The target was a nuclear transport factor 2 family protein from the TACK group.

Target sequence: MEQSIKSSSEPAMKYFDHWSKKEYQASAKYLAENLSFKGPIDTFNNSKDYLQAISRLAPIVVEVRKKKTFVDENDACFVYDLVTSTSAGTVPCAEWIHSEQGKVKSIQVFFDARPFAAMFAHK

Starting minibinder sequence: GEEERERFRRRLFERGEEYARRAKRSGRDNFFVRLALEAADPSSPGSEEAASEFYPIMAGNLRLEGKEPEKLSDEELDRFLKDFFQ

Here is the predicted structure of the unmutated complex.
């Protein structure tokens, strides 16, 4: 069982596929309840808050344009463009997903947040 | 029409700012809170960009709930915003 890398990273692959299609309820079953999410703007420490946040962005997301996926035993990294209908435009992203015991345990997303920094820089 | 849309937009930004400030005071300083506050601050260099994102996010979430933003009562708007920013 553990010798199959696809088997160990299957939760990440299933989660990402559902998420990219805006199938948030279906994606939720692959996330650990105590999920750790870290991004350049926000962090979340449970899957409920994370799923609520990403589902609330749905109206401005046009497409998740997949580019490349790298898979290791318990880790996957997805390189993609987040295409939005707003002045934020298309946001190139890399997303590292770590799985344990059949669930996604942590997600860290990387993107250039400087376009958003002006929005928040003078607080 | 156009007047109803503009009236909804003004109320959304005004009331959204109020609920976002409450959320921030209670320790909830996330992307949506910052977006609402930035959109409501015309002196901020990011205000126009924030408004261009805040409006379609909120209107879109209302439509996903089966509600028509331009016909929303004051009570319905407040209930939506309270839930959104909790």
């Amino acid at each position: 069982m553990e010798q199959s890398i696809k088997s160990s990273s299957e939760p990440a692959m299933k989660y990402f596929d559902h998420w990219s299609k805006k199938e948030y309820q279906a994606s939720a079953k692959y996330l650990a309840e105590n999920l750790s999410f870290k991004g350049p703007i926000d962090t979340f420490n449970n899957s409920k808050d994370y799923l609520q946040a990403i589902s609330r962005l749905a109206p401005i997301v046009v497409e998740v344009r997949k580019k490349k996926t790298f898979v290791d035993e318990n880790d996957a990294c997805f390189v993609y463009d987040l295409v939005t209908s707003t002045s934020a435009g298309t946001v190139p992203c890399a997303e590292w997903i770590h799985s344990e015991q059949g669930k996604v345990k942590s997600i860290q997303v990387f993107f250039d947040a400087r376009p958003f920094a002006a929005m928040f820089a003078h607080k | 029409g156009e007047e109803e849309r503009e009236r909804f937009r003004r109320r959304l930004f005004e009331r959204g700012e109020e609920y976002a400030r409450r959320a921030k005071r209670s320790g909830r300083d996330n992307f949506f809170v910052r977006l609402a506050l930035e959109a409501a601050d015309p002196s901020s260099p990011g205000s126009e960009e924030a408004a261009s994102e805040f409006y379609p996010i909120m209107a879109g979430n209302l439509r996903l709930e089966g509600k028509e933003p331009e016909k929303l009562s004051d009570e319905e708007l407040d209930r939506f915003l309270k839930d959104f920013f909790q």

All structures and binding outcomes here were computed, and none has experimental support.

## Variant 1

The starting binder, as the current lead, received N30->G and F84->L. Its loop residue N30 had grazed target D42, while F84 in helix 4 had packed against target R56 and made a backbone hydrogen bond to it. Introducing the pair was predicted to lower binding sharply. L84 kept the packing but lost the bond, and glycine may have loosened the loop.

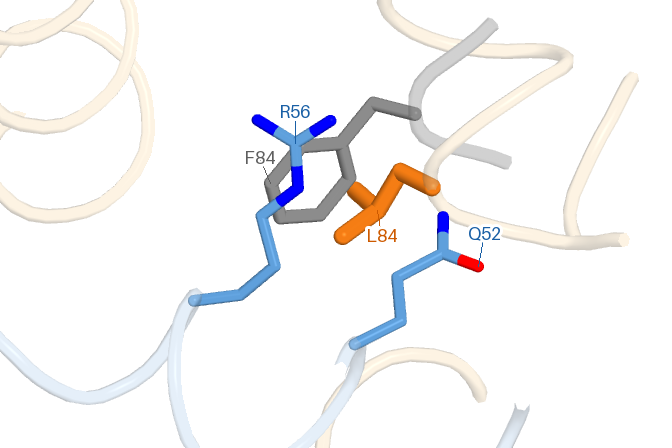
F84->L near target Q52 and R56, with the old side chain gray, the new one orange and target residues blue. These views use one predicted model apiece and draw its polar contacts as dashes; the text follows the consensus of the predictions, so the two can differ.

## Variant 2

D29->E changed a loop residue with no steady partner, and A50->V enlarged a helix 3 residue resting on target M119. Predicted recognition of the target was much poorer. E29 brushed target D42 and V50 still met target M119, but binder P56 left target I60. Branched valine may have fitted the helix poorly.

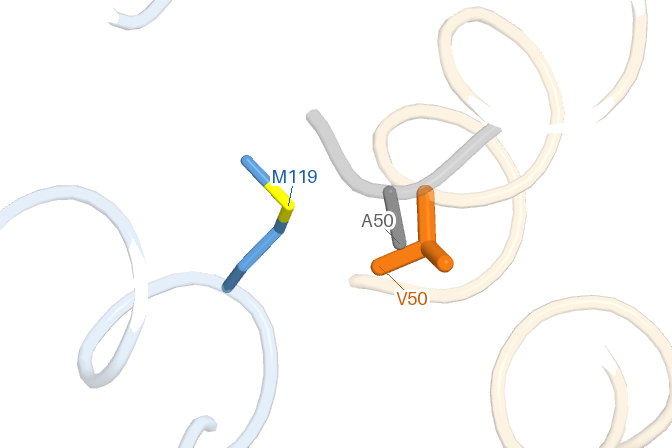
A50->V beside target M119.

## Variant 3

F32->I altered a helix 2 contact with target A53, R56 and L57, while I57->V and L64->I altered helix 3 contacts with target I60 and P59, respectively. Together they produced a loss in modelled binding. I32 no longer reached target A53, and V57 and I64 only skimmed the surface, suggesting that hydrophobic side chains also needed the reach and shape to pack.

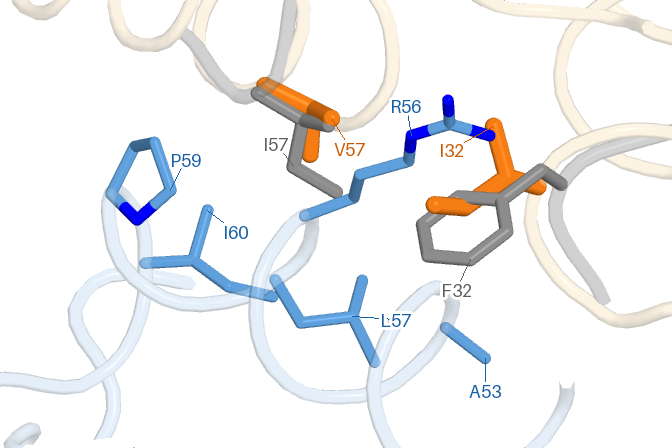
F32->I and I57->V with target A53, R56, L57, P59 and I60.

## Variant 4

N30->R, F31->Y and I57->Y came together. N30 had lain near target D42 and I57 on target I60; F31 in helix 2 had packed against target I41, L57 and F120. In the model, this looked like a large step backward. R30 gained a salt bridge to target D49, but Y31 traded target L57 for F116. Its hydroxyl may have suited the nonpolar patch poorly, though that edit was not isolated.

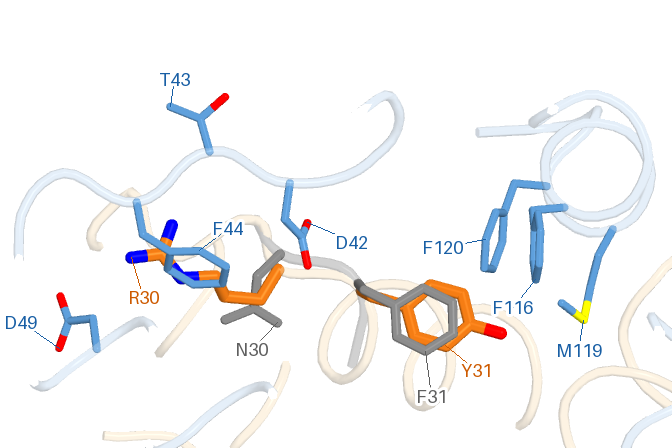
F31->Y and N30->R with target D42, F44, D49, F116 and F120.

## Variant 5

E38->A shortened a helix 2 residue lying against target M119, and E48->A a helix 3 residue with no steady contact. The pair made the binder more potent in the prediction and was carried forward. A38 packed against target F120, while A48 stayed clear. Removing a charge beside hydrophobic residues may have helped, as may alanine's preference for helices.

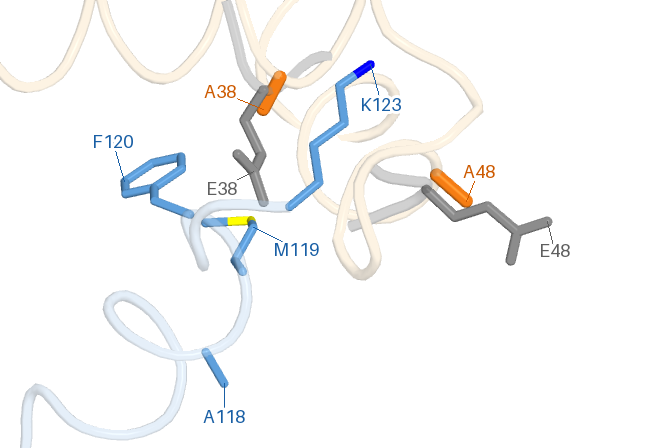
E38->A and E48->A with target A118, M119, F120 and K123.

## Variant 6

I57->R put a charge where the current lead touched target I60. Calculations indicated that it disfavored complex formation. R57 still met target I60, but binder F31 and F32 both lost target L57. The long, charged side chain probably disturbed this hydrophobic cluster.

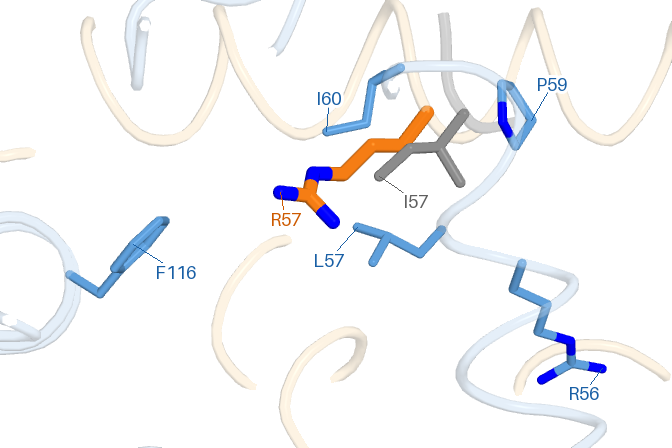
I57->R with target R56, L57, P59, I60 and F116.

## Variant 7

N30->Y alone replaced the loop residue that grazed target D42. Introducing it was predicted to lower binding greatly. Y30 reached target F44, but the binder shifted, separating its F31 from target L57 and its P56 from target I60. Accommodating the ring apparently cost more than the new contact returned.

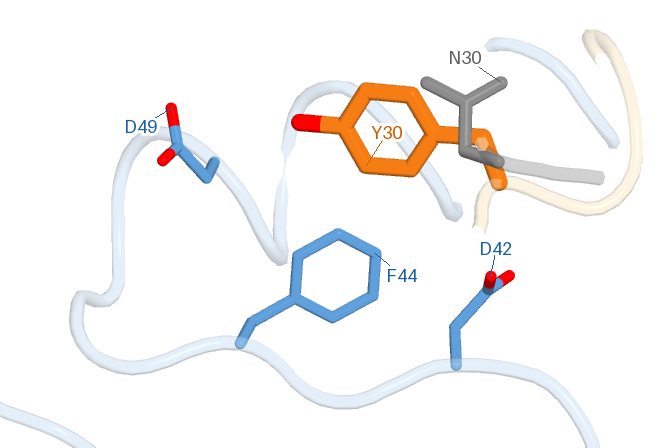
N30->Y with target D42, F44 and D49.

## Variant 8

N30->Y, near target D42, was joined by L35->Y and E53->W. L35 in helix 2 had touched target M119 and F120, and E53 in helix 3 target T86 and M119. Computed recognition was far poorer. W53 spread across target I60, T86, A88 and F116, while Y35 lost target F120. Given its effect alone, Y30 could have explained the decline.

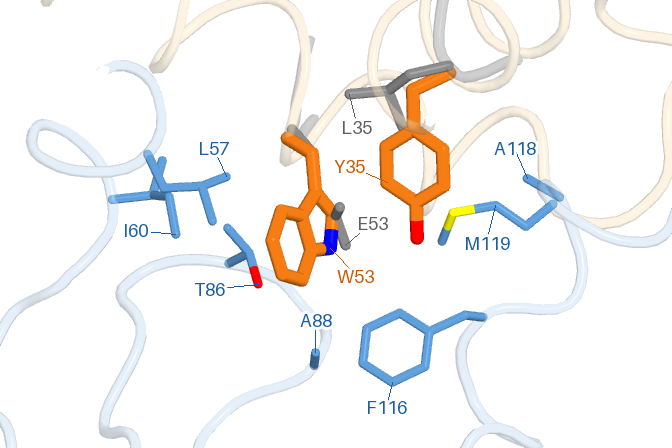
E53->W and L35->Y with target I60, T86, A88, F116 and M119.

## Variant 9

This variant combined N30->L, E49->Q and E53->T. N30 had brushed target D42; both helix 3 glutamates had touched target M119, with E53 also meeting target T86. The edits produced a large loss in predicted binding. No reliable bound arrangement emerged, so contacts could not explain it.

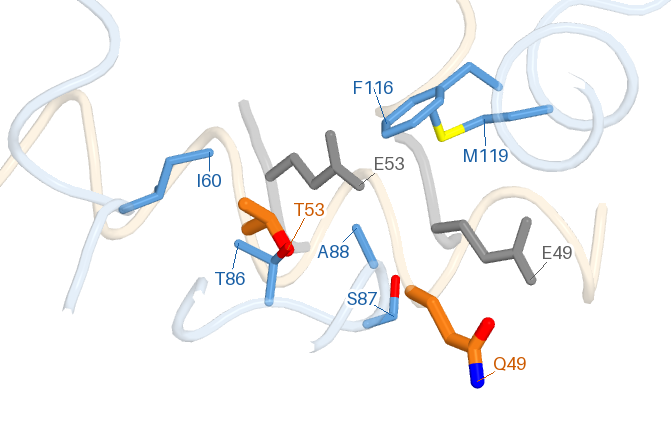
E53->T and E49->Q laid onto the earlier design's pose, near target T86, S87 and M119.

## Variant 10

N30->R and E49->I changed the residues beside target D42 and M119, respectively, while D83->E lengthened a helix 4 residue just reaching target R56. Computationally, this looked like a major setback. The binder could not be placed with confidence, leaving the cause open, although R30 had appeared in a poor variant before.

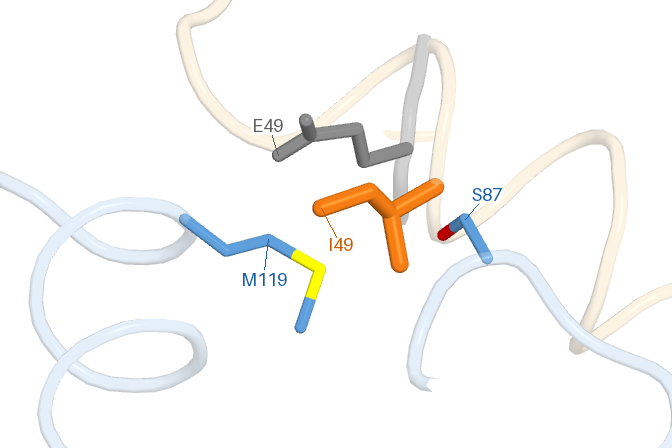
E49->I overlaid on the earlier design's pose, with target S87 and M119.

## Variant 11

A50->R and N61->G both fell in helix 3. A50 had rested on target M119, and N61 had packed against target R56 and hydrogen-bonded to its backbone. The pair left the binder far less potent in the model. R50 bonded to target S87, but G61 held no steady contact, the pose moved, and binder F31 lost target I41 and D42. Either added bulk or the missing asparagine anchor could have been responsible.

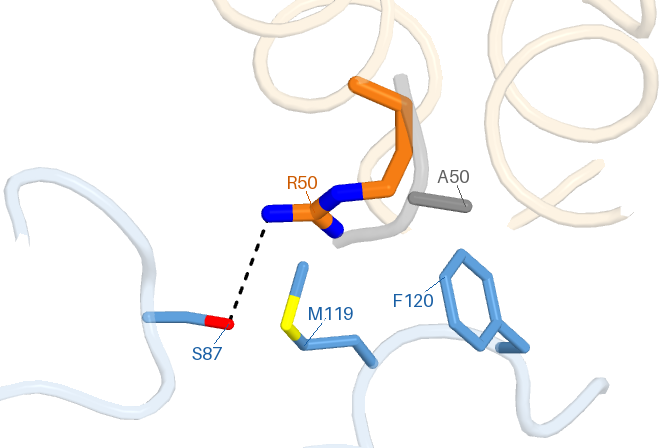
A50->R with target S87, M119 and F120.

## Variant 12

A50->Y added a ring at the contact with target M119, and F84->Q removed one from beside target R56. Calculations indicated that this strongly disfavored complex formation. Without a dependable pose, crowding at binder position 50 and lost packing at 84 remained only guesses.

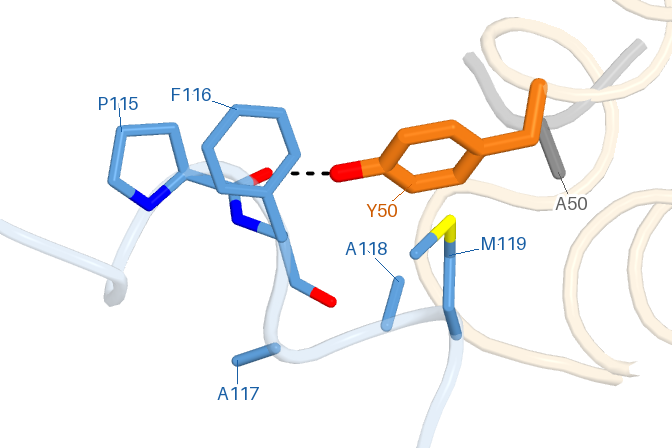
A50->Y with target P115 through M119.

## Variant 13

P56->K replaced the helix 3 proline that lay against target I60. Introducing it was predicted to raise binding, and it joined the current lead. K56 hydrogen-bonded to the backbone of target S85, binder E53 bonded to that of target S87, and binder P45 met target A121. Lysine's reach probably suited this target loop, and removing proline may also have eased the helix.

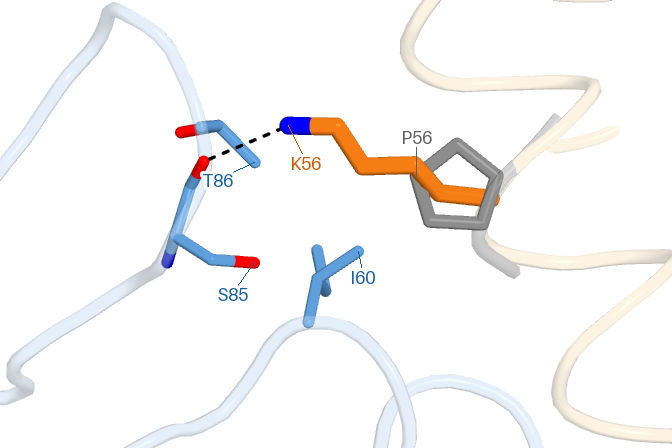
P56->K with target I60, S85 and T86.

## Variant 14

Next came N30->D, S44->L and E49->Q. N30 had grazed target D42, loop residue S44 had skimmed target M119 through A121, and E49 now hydrogen-bonded to target S87. Predicted recognition was better, and all three edits were kept. L44 packed against target H122, Q49 retained the bond and added target M119, and D30 stayed peripheral. The extra packing plausibly helped, even though binder R28 now sat near the like charge of target R56, but no single edit could be credited.

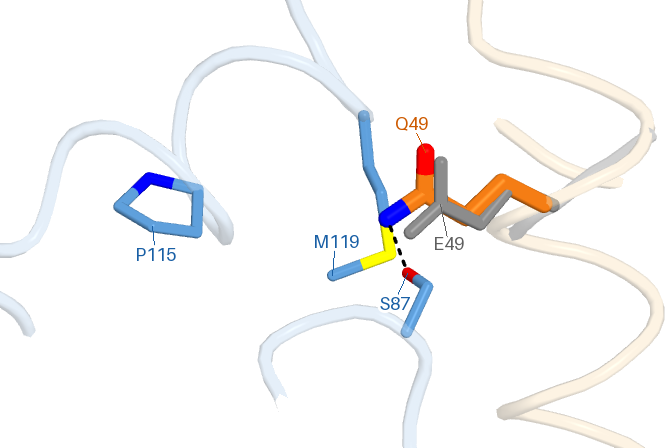
E49->Q with target S87, P115 and M119.

## Variant 15

F32->K, L64->E and F84->W all faced one helical stretch of the target. F32 had covered target A53, R56 and L57, L64 had touched target P59, and F84 had held target R56. In the current lead, they produced a steep loss in computed binding. No trustworthy pose was available to explain it, though charging two hydrophobic contacts was a plausible cause.

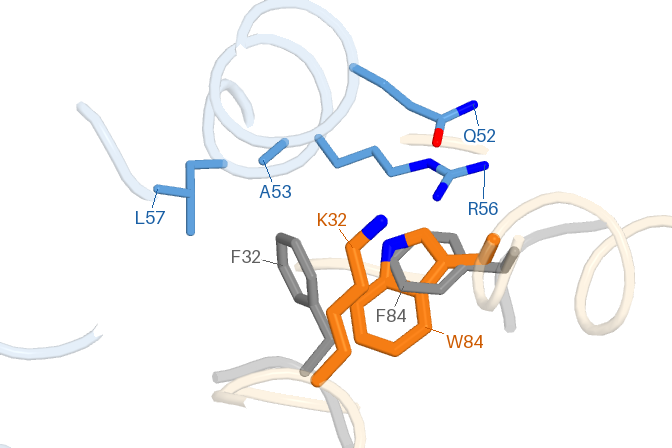
F32->K and F84->W laid onto the earlier design's pose, with target Q52, A53, R56 and L57.

## Variant 16

E53->R, I57->A and D83->N were combined. E53 had engaged target T86, S87 and M119, I57 had touched target I60, and D83 by now formed a salt bridge and backbone hydrogen bond with target R56. The prediction looked like a long step backward. The binder's placement was uncertain, so the cause was too, though each edit removed chemistry that an existing contact had used.

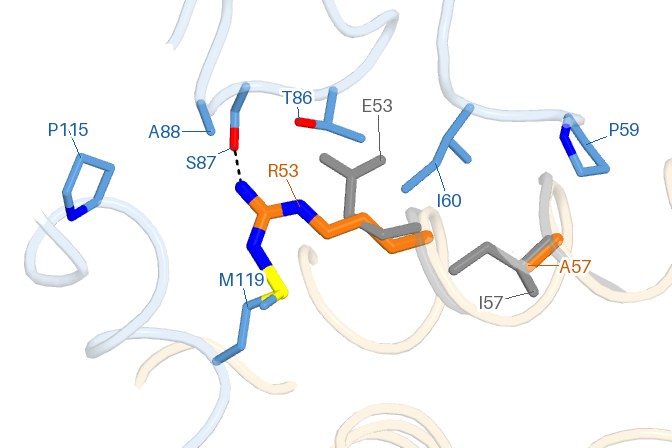
E53->R and I57->A with target I60, T86, S87 and M119.

## Variant 17

D30->N, A38->E and L44->S restored three starting residues. D30 had brushed target D42, while A38 and L44 had packed against target F120 and H122, respectively. The edits rendered the binder less potent in the model. E38 gained a salt bridge to target K123 and a bond to the backbone of target A121, yet S44 lost target H122, binder F31 lost target F116, and binder A50 lost target M119. The lost packing apparently outweighed the polar gains.

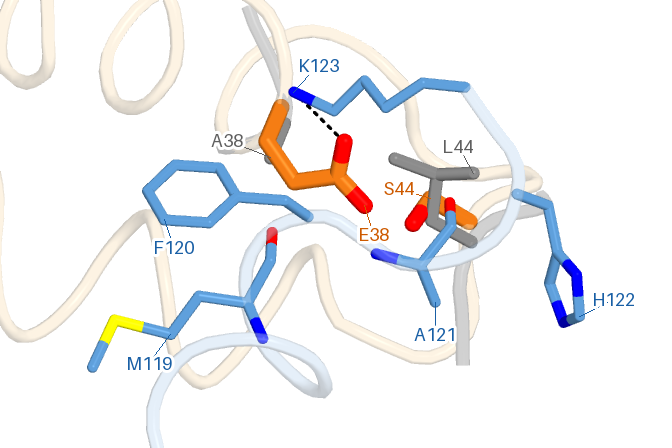
A38->E and L44->S with target M119 through K123.

## What the target wanted

Variant 14 was the best design, carrying N30->D, E38->A, S44->L, E48->A, E49->Q and P56->K. It was predicted to bind far better than the start, with a confidently modelled interface.

Final sequence: GEEERERFRRRLFERGEEYARRAKRSGRDDFFVRLALAAADPSLPGSAQAASEFYKIMAGNLRLEGKEPEKLSDEELDRFLKDFFQ

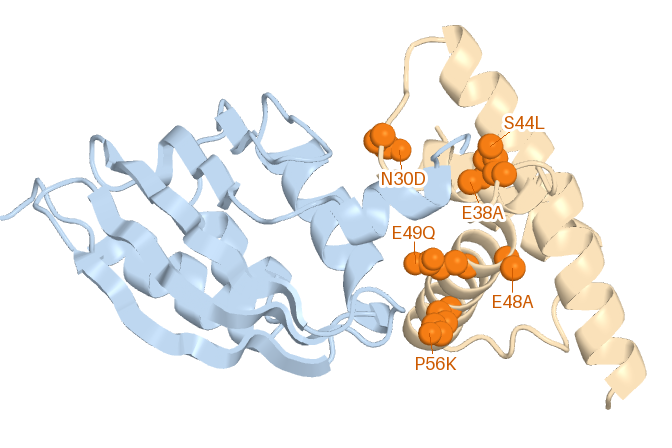
The final complex, with the target pale blue, the binder pale orange and side chains that differ from the start as orange spheres.

The predictions favored a hydrophobic center: binder F31, F32 and L35 across target I41, L57, F116, M119 and F120, with binder I57 and L64 on target I60 and P59. Target R56 was held by the binder's amide N61, acidic D83 and aromatic F84. Around these, the preferred design had small alanines at 38 and 50, leucine at 44 against target H122, and polar Q49, E53 and K56 hydrogen-bonding to the target's S85 to S87 loop.

The predictions argued against tyrosine at binder position 30 and arginine at 57, each tested alone. Combined edits also cautioned against enlarging A50, trimming or charging hydrophobic contacts, and replacing N61 or F84. Among the residues tried at position 30, only asparagine and aspartate appeared in a lead. New contacts were generally favored only when the central packing survived.